# Editing an antibody against an AsnC family regulator

An arginine on a helix, one turn from an aspartate, marks this site on an AsnC family transcriptional regulator from Chloroflexota. Every structure here is a model, and every gain, loss or tie is a computational estimate.

Target: MPIKAYILVETSVGQTLTVVDTIRGFEGIDIVDVVTGPYDIIAIFHAKDMTEIGTLVTEKIHNVDGVLRAVTCIATGN

Starting antibody Fv: VH: EVQLQESGTELVKPGASVKISCKASGYTFTDYVMHWVKQRPEQGLEWIGYIFPGRGTAKYNEKFKVKATLTADQSSSTAYMQLNSLTSEDSAVYFCKRRLNAEYYEDYWGQGTTLTVSS VL: DIELTQSPSSLSASLGGKVTITCKASQDVLYLRGWYQHKPGKGPRLLIHYADDLQPGIPSRFRGSGSGRDYSFSISNLEGGDIATYYCLQSFSGITFGGGTKLEIK

Computed backbone of the complex, before any changes:
Amino acid sequence: MPIKAYILVETSVGQTLTVVDTIRGFEGIDIVDVVTGPYDIIAIFHAKDMTEIGTLVTEKIHNVDGVLRAVTCIATGN
Amino acid sequence: EVQLQESGTELVKPGASVKISCKASGYTFTDYVMHWVKQRPEQGLEWIGYIFPGRGTAKYNEKFKVKATLTADQSSSTAYMQLNSLTSEDSAVYFCKRRLNAEYYEDYWGQGTTLTVSS
Amino acid sequence: DIELTQSPSSLSASLGGKVTITCKASQDVLYLRGWYQHKPGKGPRLLIHYADDLQPGIPSRFRGSGSGRDYSFSISNLEGGDIATYYCLQSFSGITFGGGTKLEIK
Repeated sequence: MPIKAYILVETSVGQTLTVVDTIRGFEGIDIVDVVTGPYDIIAIFHAKDMTEIGTLVTEKIHNVDGVLRAVTCIATGN
Repeated sequence: EVQLQESGTELVKPGASVKISCKASGYTFTDYVMHWVKQRPEQGLEWIGYIFPGRGTAKYNEKFKVKATLTADQSSSTAYMQLNSLTSEDSAVYFCKRRLNAEYYEDYWGQGTTLTVSS
Repeated sequence: DIELTQSPSSLSASLGGKVTITCKASQDVLYLRGWYQHKPGKGPRLLIHYADDLQPGIPSRFRGSGSGRDYSFSISNLEGGDIATYYCLQSFSGITFGGGTKLEIK
């Protein structure tokens, strides 16, 4: 059963839409929205396990030009 | 229900161009990238690239950067692939494919467009 | 660029038998995205995702395994409807299909 994660992304000024386009090309990404508030993007990712989530964040999200910070929130269910 | 409907079979001459369409329905077209895949019996399946319909940005396999041009029309929910300077090597079945949704294991492909390039 | 080396390129087997196909990646792909079945005249059909997770509606006689660089796919109790070409797919970095394995049943 896949793990659901919310990835909150802060972007450089003027880079939000470019970052969104890049993230939407990643496999396993479900929904990517531009949002208001302390972060600029919320992305929903489904992963097999925590290792895949860690790899997505460290090797993909953080390597996108214009990403300043990313916070990962794991859905715990009800 | 999600459907990807491709254009029909194409018979074209070498040197010409063709534009293959993939009309999407049953989901929000701008939420998913659309991939294109080439299938030949001897060479199997090859990824051509994808288009993000929302902003019209495309990413290509380097092998296909010159051959293919990917576009999308949001108003008709249709993705397009144009193939230029056709040769017999371009004779193939071409599929559009929506990005996999891993939450529900949803994998959707078009029915395929057969392109035959002959004198 | 990640290459997937799929072996064998073709197989011939008997009804009711078992076949095994391997897929080796040129680098660690974490988890293989999946295994596809392709029959002429139809779009490819995803059978297994994440190396070993069956798609809904796929019989358990299809199995996948592996991690890192080395992956296997097997079909037990072969049926005539299993005649197809099978492909592995990675999407960890870029998108690559294996070269395919044509299955014949004699």

The prefixes H: and L: mark the heavy and light chains, and unprefixed residues belong to the target. Numbering runs sequentially along each chain. The heavy chain faces the helix bearing D21 and R24 and the loop after it, while the light chain covers K48 through K60. Each candidate is built from, and compared with, the incumbent, the best design so far.

## H:V33W + L:R33H + L:S91Y

H:V33 in CDR-H1 grazes R24 and G25, L:R33 in CDR-L1 rests against E27, and L:S91 in CDR-L3 brushes E27 and K60. What happens with aromatic rings at all three?

Prediction: The candidate scores far below the incumbent. No reliable complex emerges; crowding or the lost positive charge near E27 could be responsible.

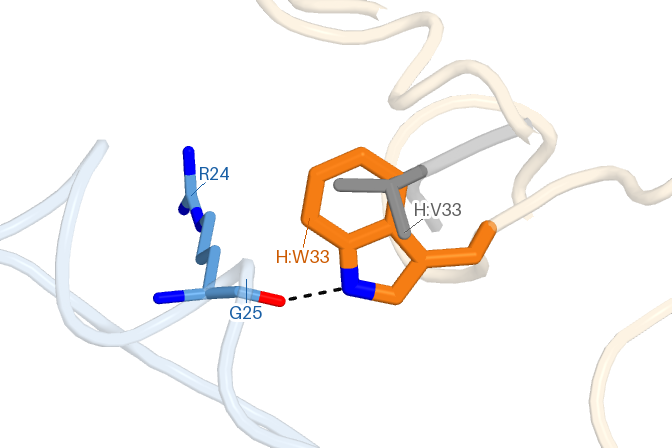
H:V33W beside R24 and G25, with the old side chain gray, the new one orange and target residues blue. Only one of the repeated predictions is pictured each time, with dashes for its possible hydrogen bonds; some don't hold up in repeat predictions, and the text doesn't count them.

## H:T57A + L:R33L

H:T57 in CDR-H2 just reaches D21, and L:R33 lies against E27. How do nonpolar replacements fare?

Prediction: They underperform badly in silico, leaving the binding mode uncertain. Leucine cannot complement E27's charge, though either edit could be at fault.

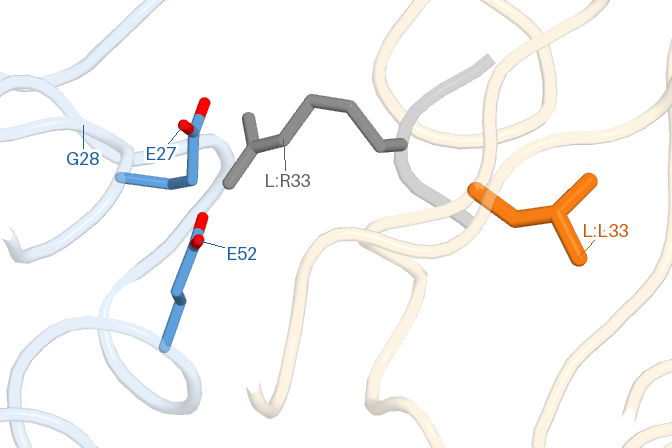
L:R33L near E27, G28 and E52, overlaid on the earlier design's pose.

## H:F52D

H:F52 in CDR-H2 leans on D21 and R24. What does a carboxylate do between opposite charges?

Prediction: The edit is computed to be strongly favorable and gives a new incumbent. H:D52 forms a salt bridge with R24, which also gains a hydrogen bond to the H:T30 backbone. A polar group probably suits this charged patch better than a phenyl ring, despite the nearby D21.

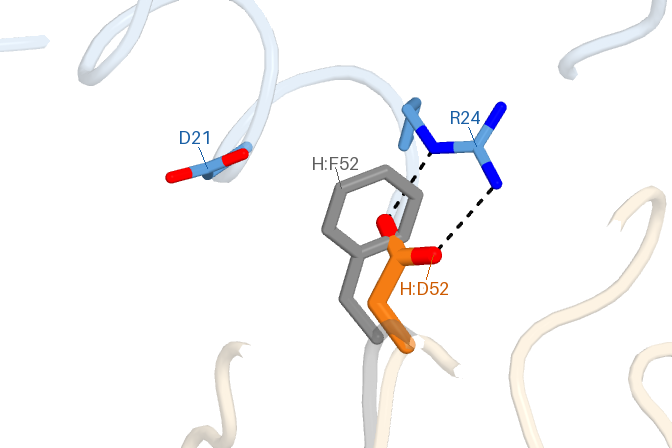
H:F52D with D21 and R24.

## L:Y50R

L:Y50 in CDR-L2 packs against K48 and E52 and hydrogen-bonds to E52. How does arginine compare?

Prediction: It scores far below the incumbent. It makes a salt bridge with E52, bonds to the H46 backbone and meets A47 and K48, but H:R99 loses its packing on I29. Positive charge beside K48 may cost more than the bridge repays.

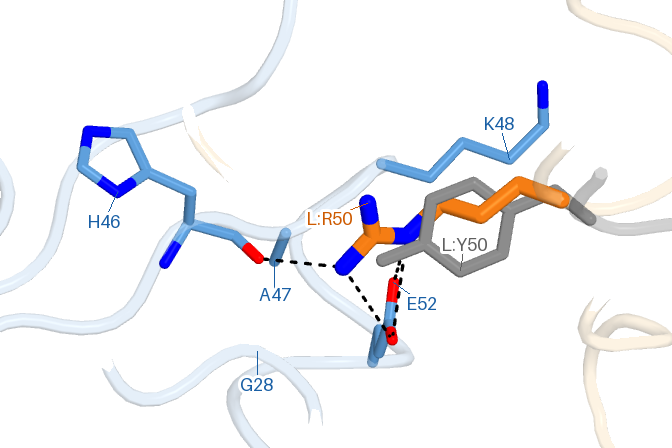
L:Y50R among G28, H46, A47, K48 and E52.

## H:K59G

H:K59 in CDR-H2 only skims T22. What follows from removing its side chain?

Prediction: The result is computed to be highly unfavorable. Glycine makes no lasting contact, but so small a loss hardly explains the drop; added flexibility might.

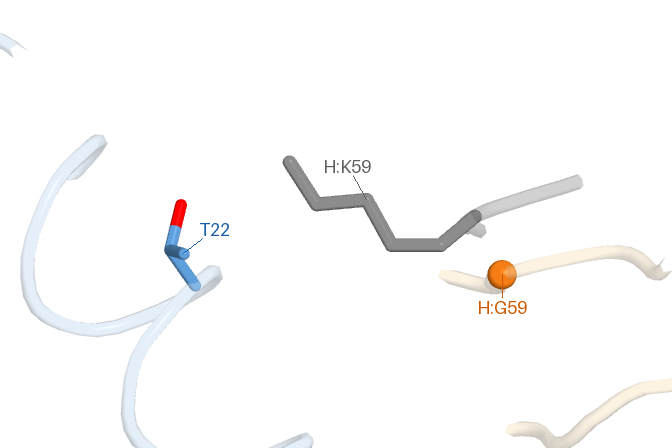
H:K59G near T22.

## H:R55W + H:R99V

H:R55 in CDR-H2 packs on L17 and pairs with D21. H:R99 in CDR-H3 bonds to the R24 backbone and touches I29. What if both turn hydrophobic?

Prediction: The pair underperforms by a wide margin in silico. Tryptophan covers L17, V20 and R24, and H:T57 gains a bond to D21, but valine loses touch with the target. These additions apparently cannot replace both arginines' polar contacts.

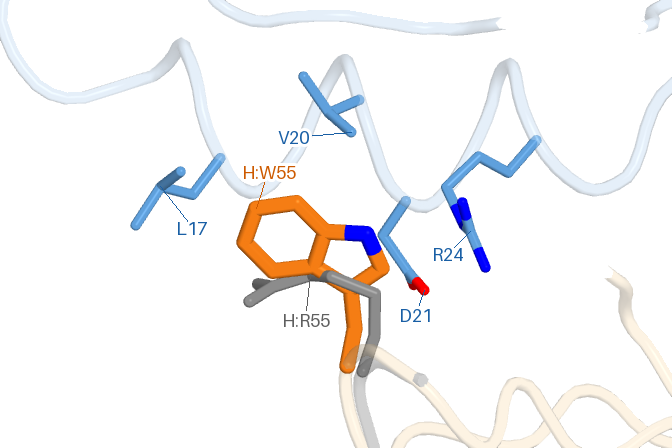
H:R55W with L17, V20, D21 and R24.

## H:V33L + L:D53E

H:V33 grazes R24, and L:D53 in CDR-L2 forms a salt bridge with K48. What does one extra carbon apiece do?

Prediction: This candidate scores above the incumbent and replaces it. Leucine brushes R24 and G25, and glutamate keeps the bridge. New hydrogen bonds join H:R99 to the F26 backbone and L:S91 to E27, and H:A102 meets D30, while H:R99's packing on I29 and the L:R33 bridge to E27 lapse. The interface may be settling differently, though neither edit can be credited alone.

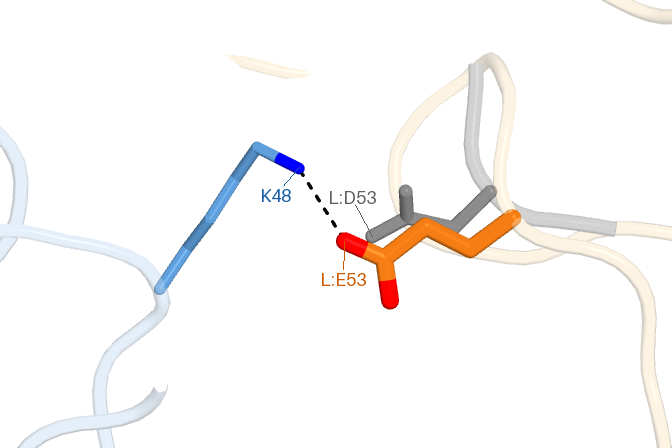
L:D53E with K48.

## H:G54E + H:E106Q

Neither H:G54 in CDR-H2 nor H:E106 in CDR-H3 steadily touches the target. Does moving a negative charge between these loops matter?

Prediction: The two designs score about level, so the incumbent stays. H:E54 bridges to R24, and H:Q106 makes no lasting contact. With H:D52 already serving R24, another partner may add little.

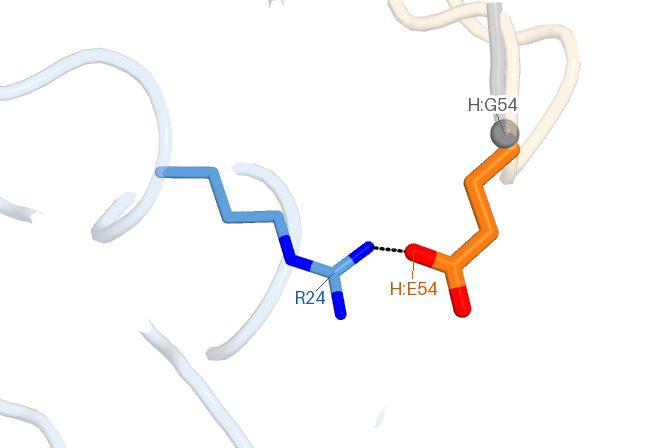
H:G54E with R24.

## L:Y50S + L:E53D

L:Y50 packs on and bonds to K48 and E52, while L:E53 pairs with K48. What happens when both shrink?

Prediction: The change is computed to be roughly neutral and is not kept. Serine only brushes K48, but aspartate retains the bridge. New packing of L:L30 on T51 and L:Y31 on E52 may compensate for the missing ring.

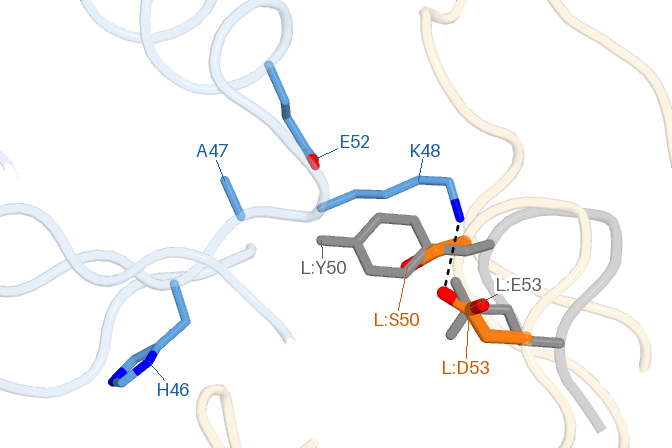
L:Y50S + L:E53D with H46, A47, K48 and E52.

## H:T57S + L:S91G + L:F92Y

H:T57 rests on D21 and L:S91 bonds to E27. L:F92 in CDR-L3 packs against T55 and K60, its backbone bonding to K60. How do two trims and an added hydroxyl balance?

Prediction: The combination underperforms in silico. Tyrosine keeps those contacts and adds a bond to E59, but H:S57 and L:G91 scarcely reach the target, which plausibly outweighs that gain.

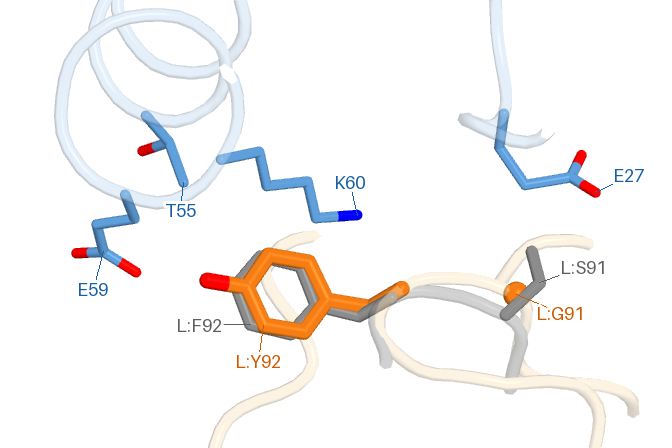
L:F92Y + L:S91G with E27, T55, E59 and K60.

## H:R55H + H:L100N + L:Y50K

H:R55 engages L17 and D21, H:L100 in CDR-H3 grazes E27, and L:Y50 holds K48 and E52. What comes of replacing all three?

Prediction: The candidate falls far below the incumbent, with no dependable docking. Weaker pairing with D21 and a positive charge beside K48 are both suspects.

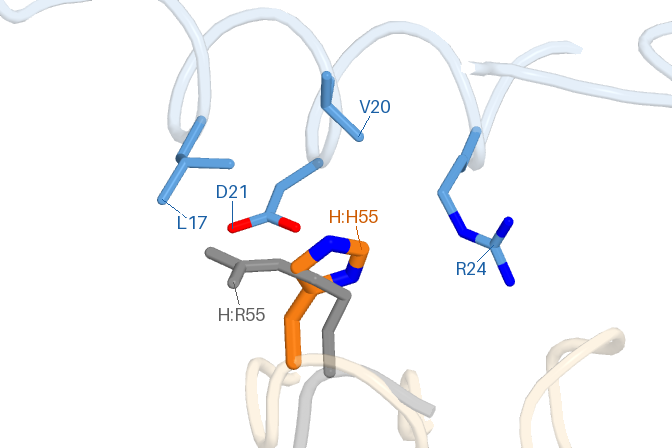
H:R55H near L17, V20, D21 and R24, overlaid on the earlier design's pose.

## H:T57A + L:R33M + L:E53T

These positions meet D21, E27 and K48, respectively. How does the interface respond to alanine, methionine and threonine?

Prediction: The set is computed to be very unfavorable, and the complex cannot be placed with confidence. It removes two charges that complement the target, a likely but unisolated cause.

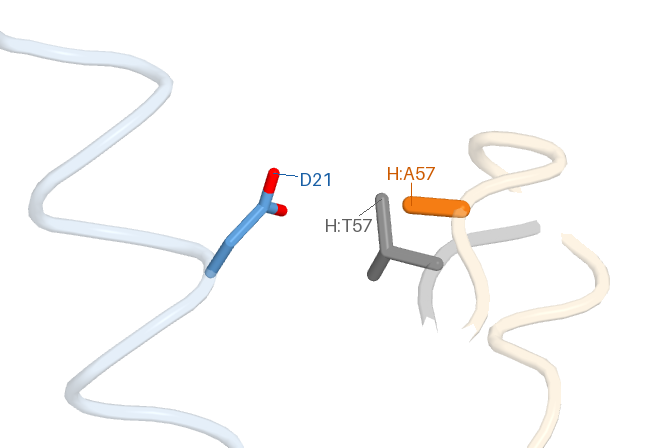
H:T57A near D21.

## H:T57N + H:L100K

H:T57 packs against D21, and H:L100 lightly touches E27. What do an amide and a positive charge bring to these acids?

Prediction: Together they score far below the incumbent. Asparagine still meets D21, but lysine finds no steady partner. H:R99 loses its bond to F26 and H:A102 leaves G28 and H46, suggesting that CDR-H3 is disturbed.

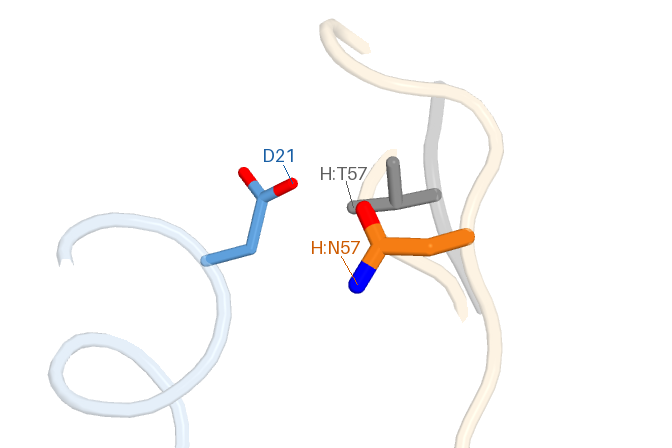
H:T57N with D21.

## H:L33F + H:D52E + H:T57P

H:L33 skims R24 and G25, H:D52 bridges to R24, and H:T57 touches D21. What do two larger residues and a proline do?

Prediction: They underperform heavily in silico. Phenylalanine packs on R24 and G25 and glutamate keeps the bridge, but proline loses D21. H:Y50 leaves G25, and H:R55 shifts from L17 toward the like-charged R24, so CDR-H2 may be displaced.

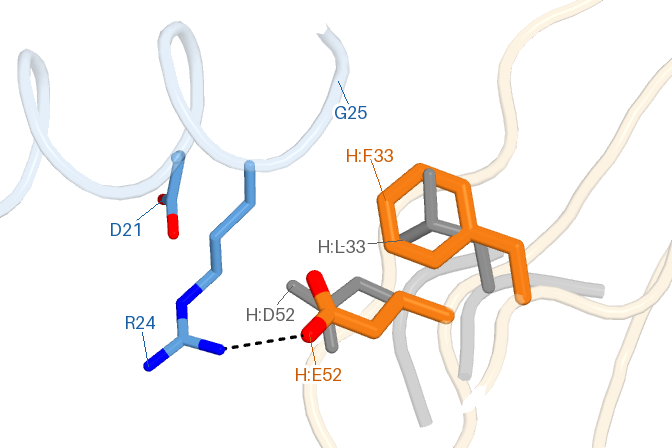
H:D52E + H:L33F with D21, R24 and G25.

## H:D52Q

H:D52 pairs with R24 while sitting near the like-charged D21. How does a neutral amide compare?

Prediction: It scores about even, leaving the incumbent in place. Glutamine packs against both residues and bonds to the D21 backbone. Giving up attraction and repulsion together may cancel out, suggesting that polarity matters more here than charge.

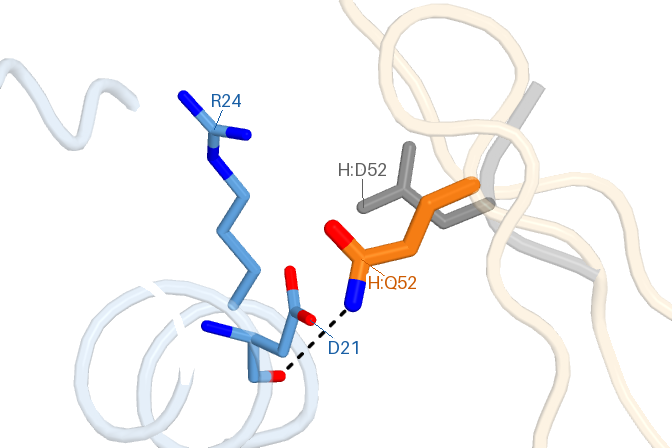
H:D52Q with D21 and R24.

## H:R99K

H:R99 donates hydrogen bonds to the backbone of R24 and F26. What changes with lysine?

Prediction: Very little in silico, and the incumbent remains. Lysine makes the same bonds, so either positive group seems to suit these carbonyls.

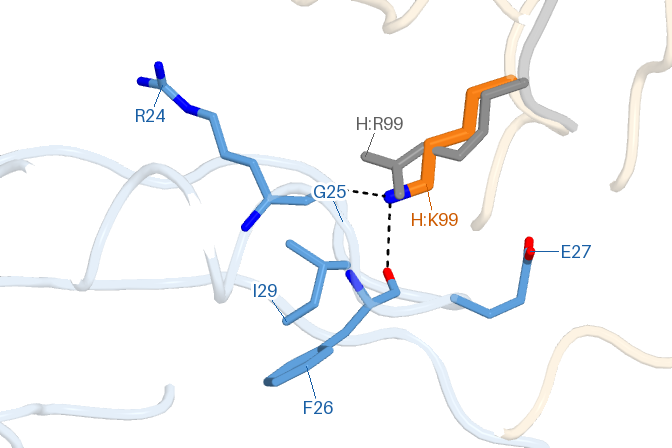
H:R99K with R24, G25, F26, E27 and I29.

## H:G54E + H:R99K + H:Y105A

H:R99 bonds to the R24 and F26 backbone, while H:G54 and CDR-H3's H:Y105 lack steady target contacts. How do these edits combine?

Prediction: The candidate outperforms the incumbent in silico and succeeds it. H:E54 bridges to R24, H:K99 adds the I29 backbone, and H:A105 stays off the target. The backbones of H:A102 and H:E103 now bond to D30, and H:E103's charge no longer crowds it. Removing the tyrosine may let CDR-H3 settle, but that edit is never tested alone.

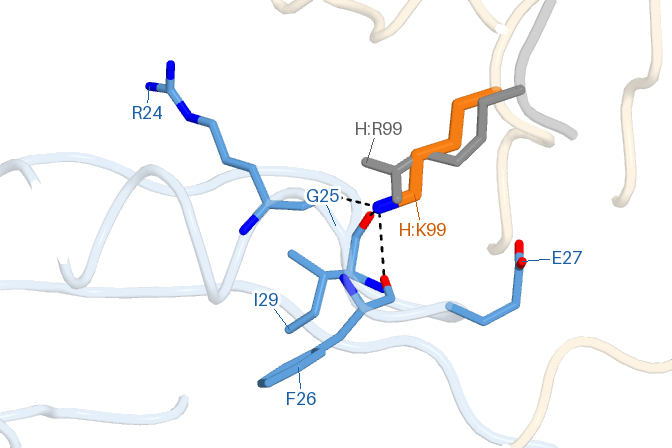
H:R99K with R24, G25, F26, E27 and I29.

## What the target wants

The best design carries H:V33L + H:F52D + H:G54E + H:R99K + H:Y105A + L:D53E. It scores far above the start, with a confidently modelled interface.

Its sequence: VH: EVQLQESGTELVKPGASVKISCKASGYTFTDYLMHWVKQRPEQGLEWIGYIDPERGTAKYNEKFKVKATLTADQSSSTAYMQLNSLTSEDSAVYFCKRKLNAEYAEDYWGQGTTLTVSS VL: DIELTQSPSSLSASLGGKVTITCKASQDVLYLRGWYQHKPGKGPRLLIHYADELQPGIPSRFRGSGSGRDYSFSISNLEGGDIATYYCLQSFSGITFGGGTKLEIK

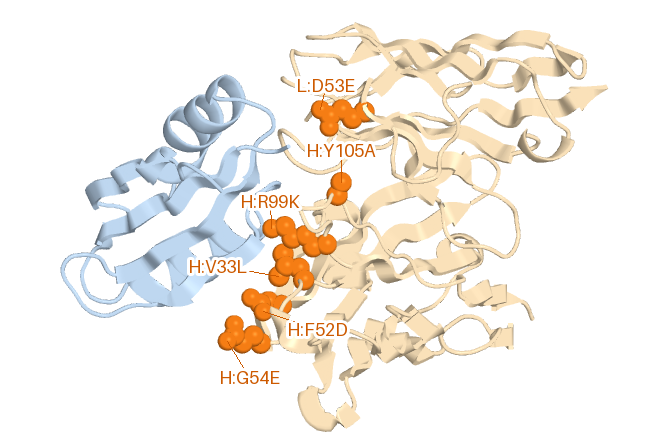
The final complex, with the target pale blue, the binder pale orange and side chains that differ from the start as orange spheres.

Around R24, the predictions favor aspartate or glutamine at H:52, room for glutamate at H:54, and arginine or lysine at H:99 for the backbone carbonyls. They support keeping H:R55 and H:T57 against D21, and L:R33 and L:S91 against E27, although these four are only ever changed alongside other edits. K48 is served by either acid at L:53, while L:L30, L:Y31 and L:F92 supply packing from K48 to K60.

The predictions disfavor phenylalanine at H:52, positive charge at L:50 and glycine at H:59. Aromatic residues at H:33 and replacements of H:L100 appear only in losing combinations, so they warrant caution. An added salt bridge alone does not ensure better predicted binding.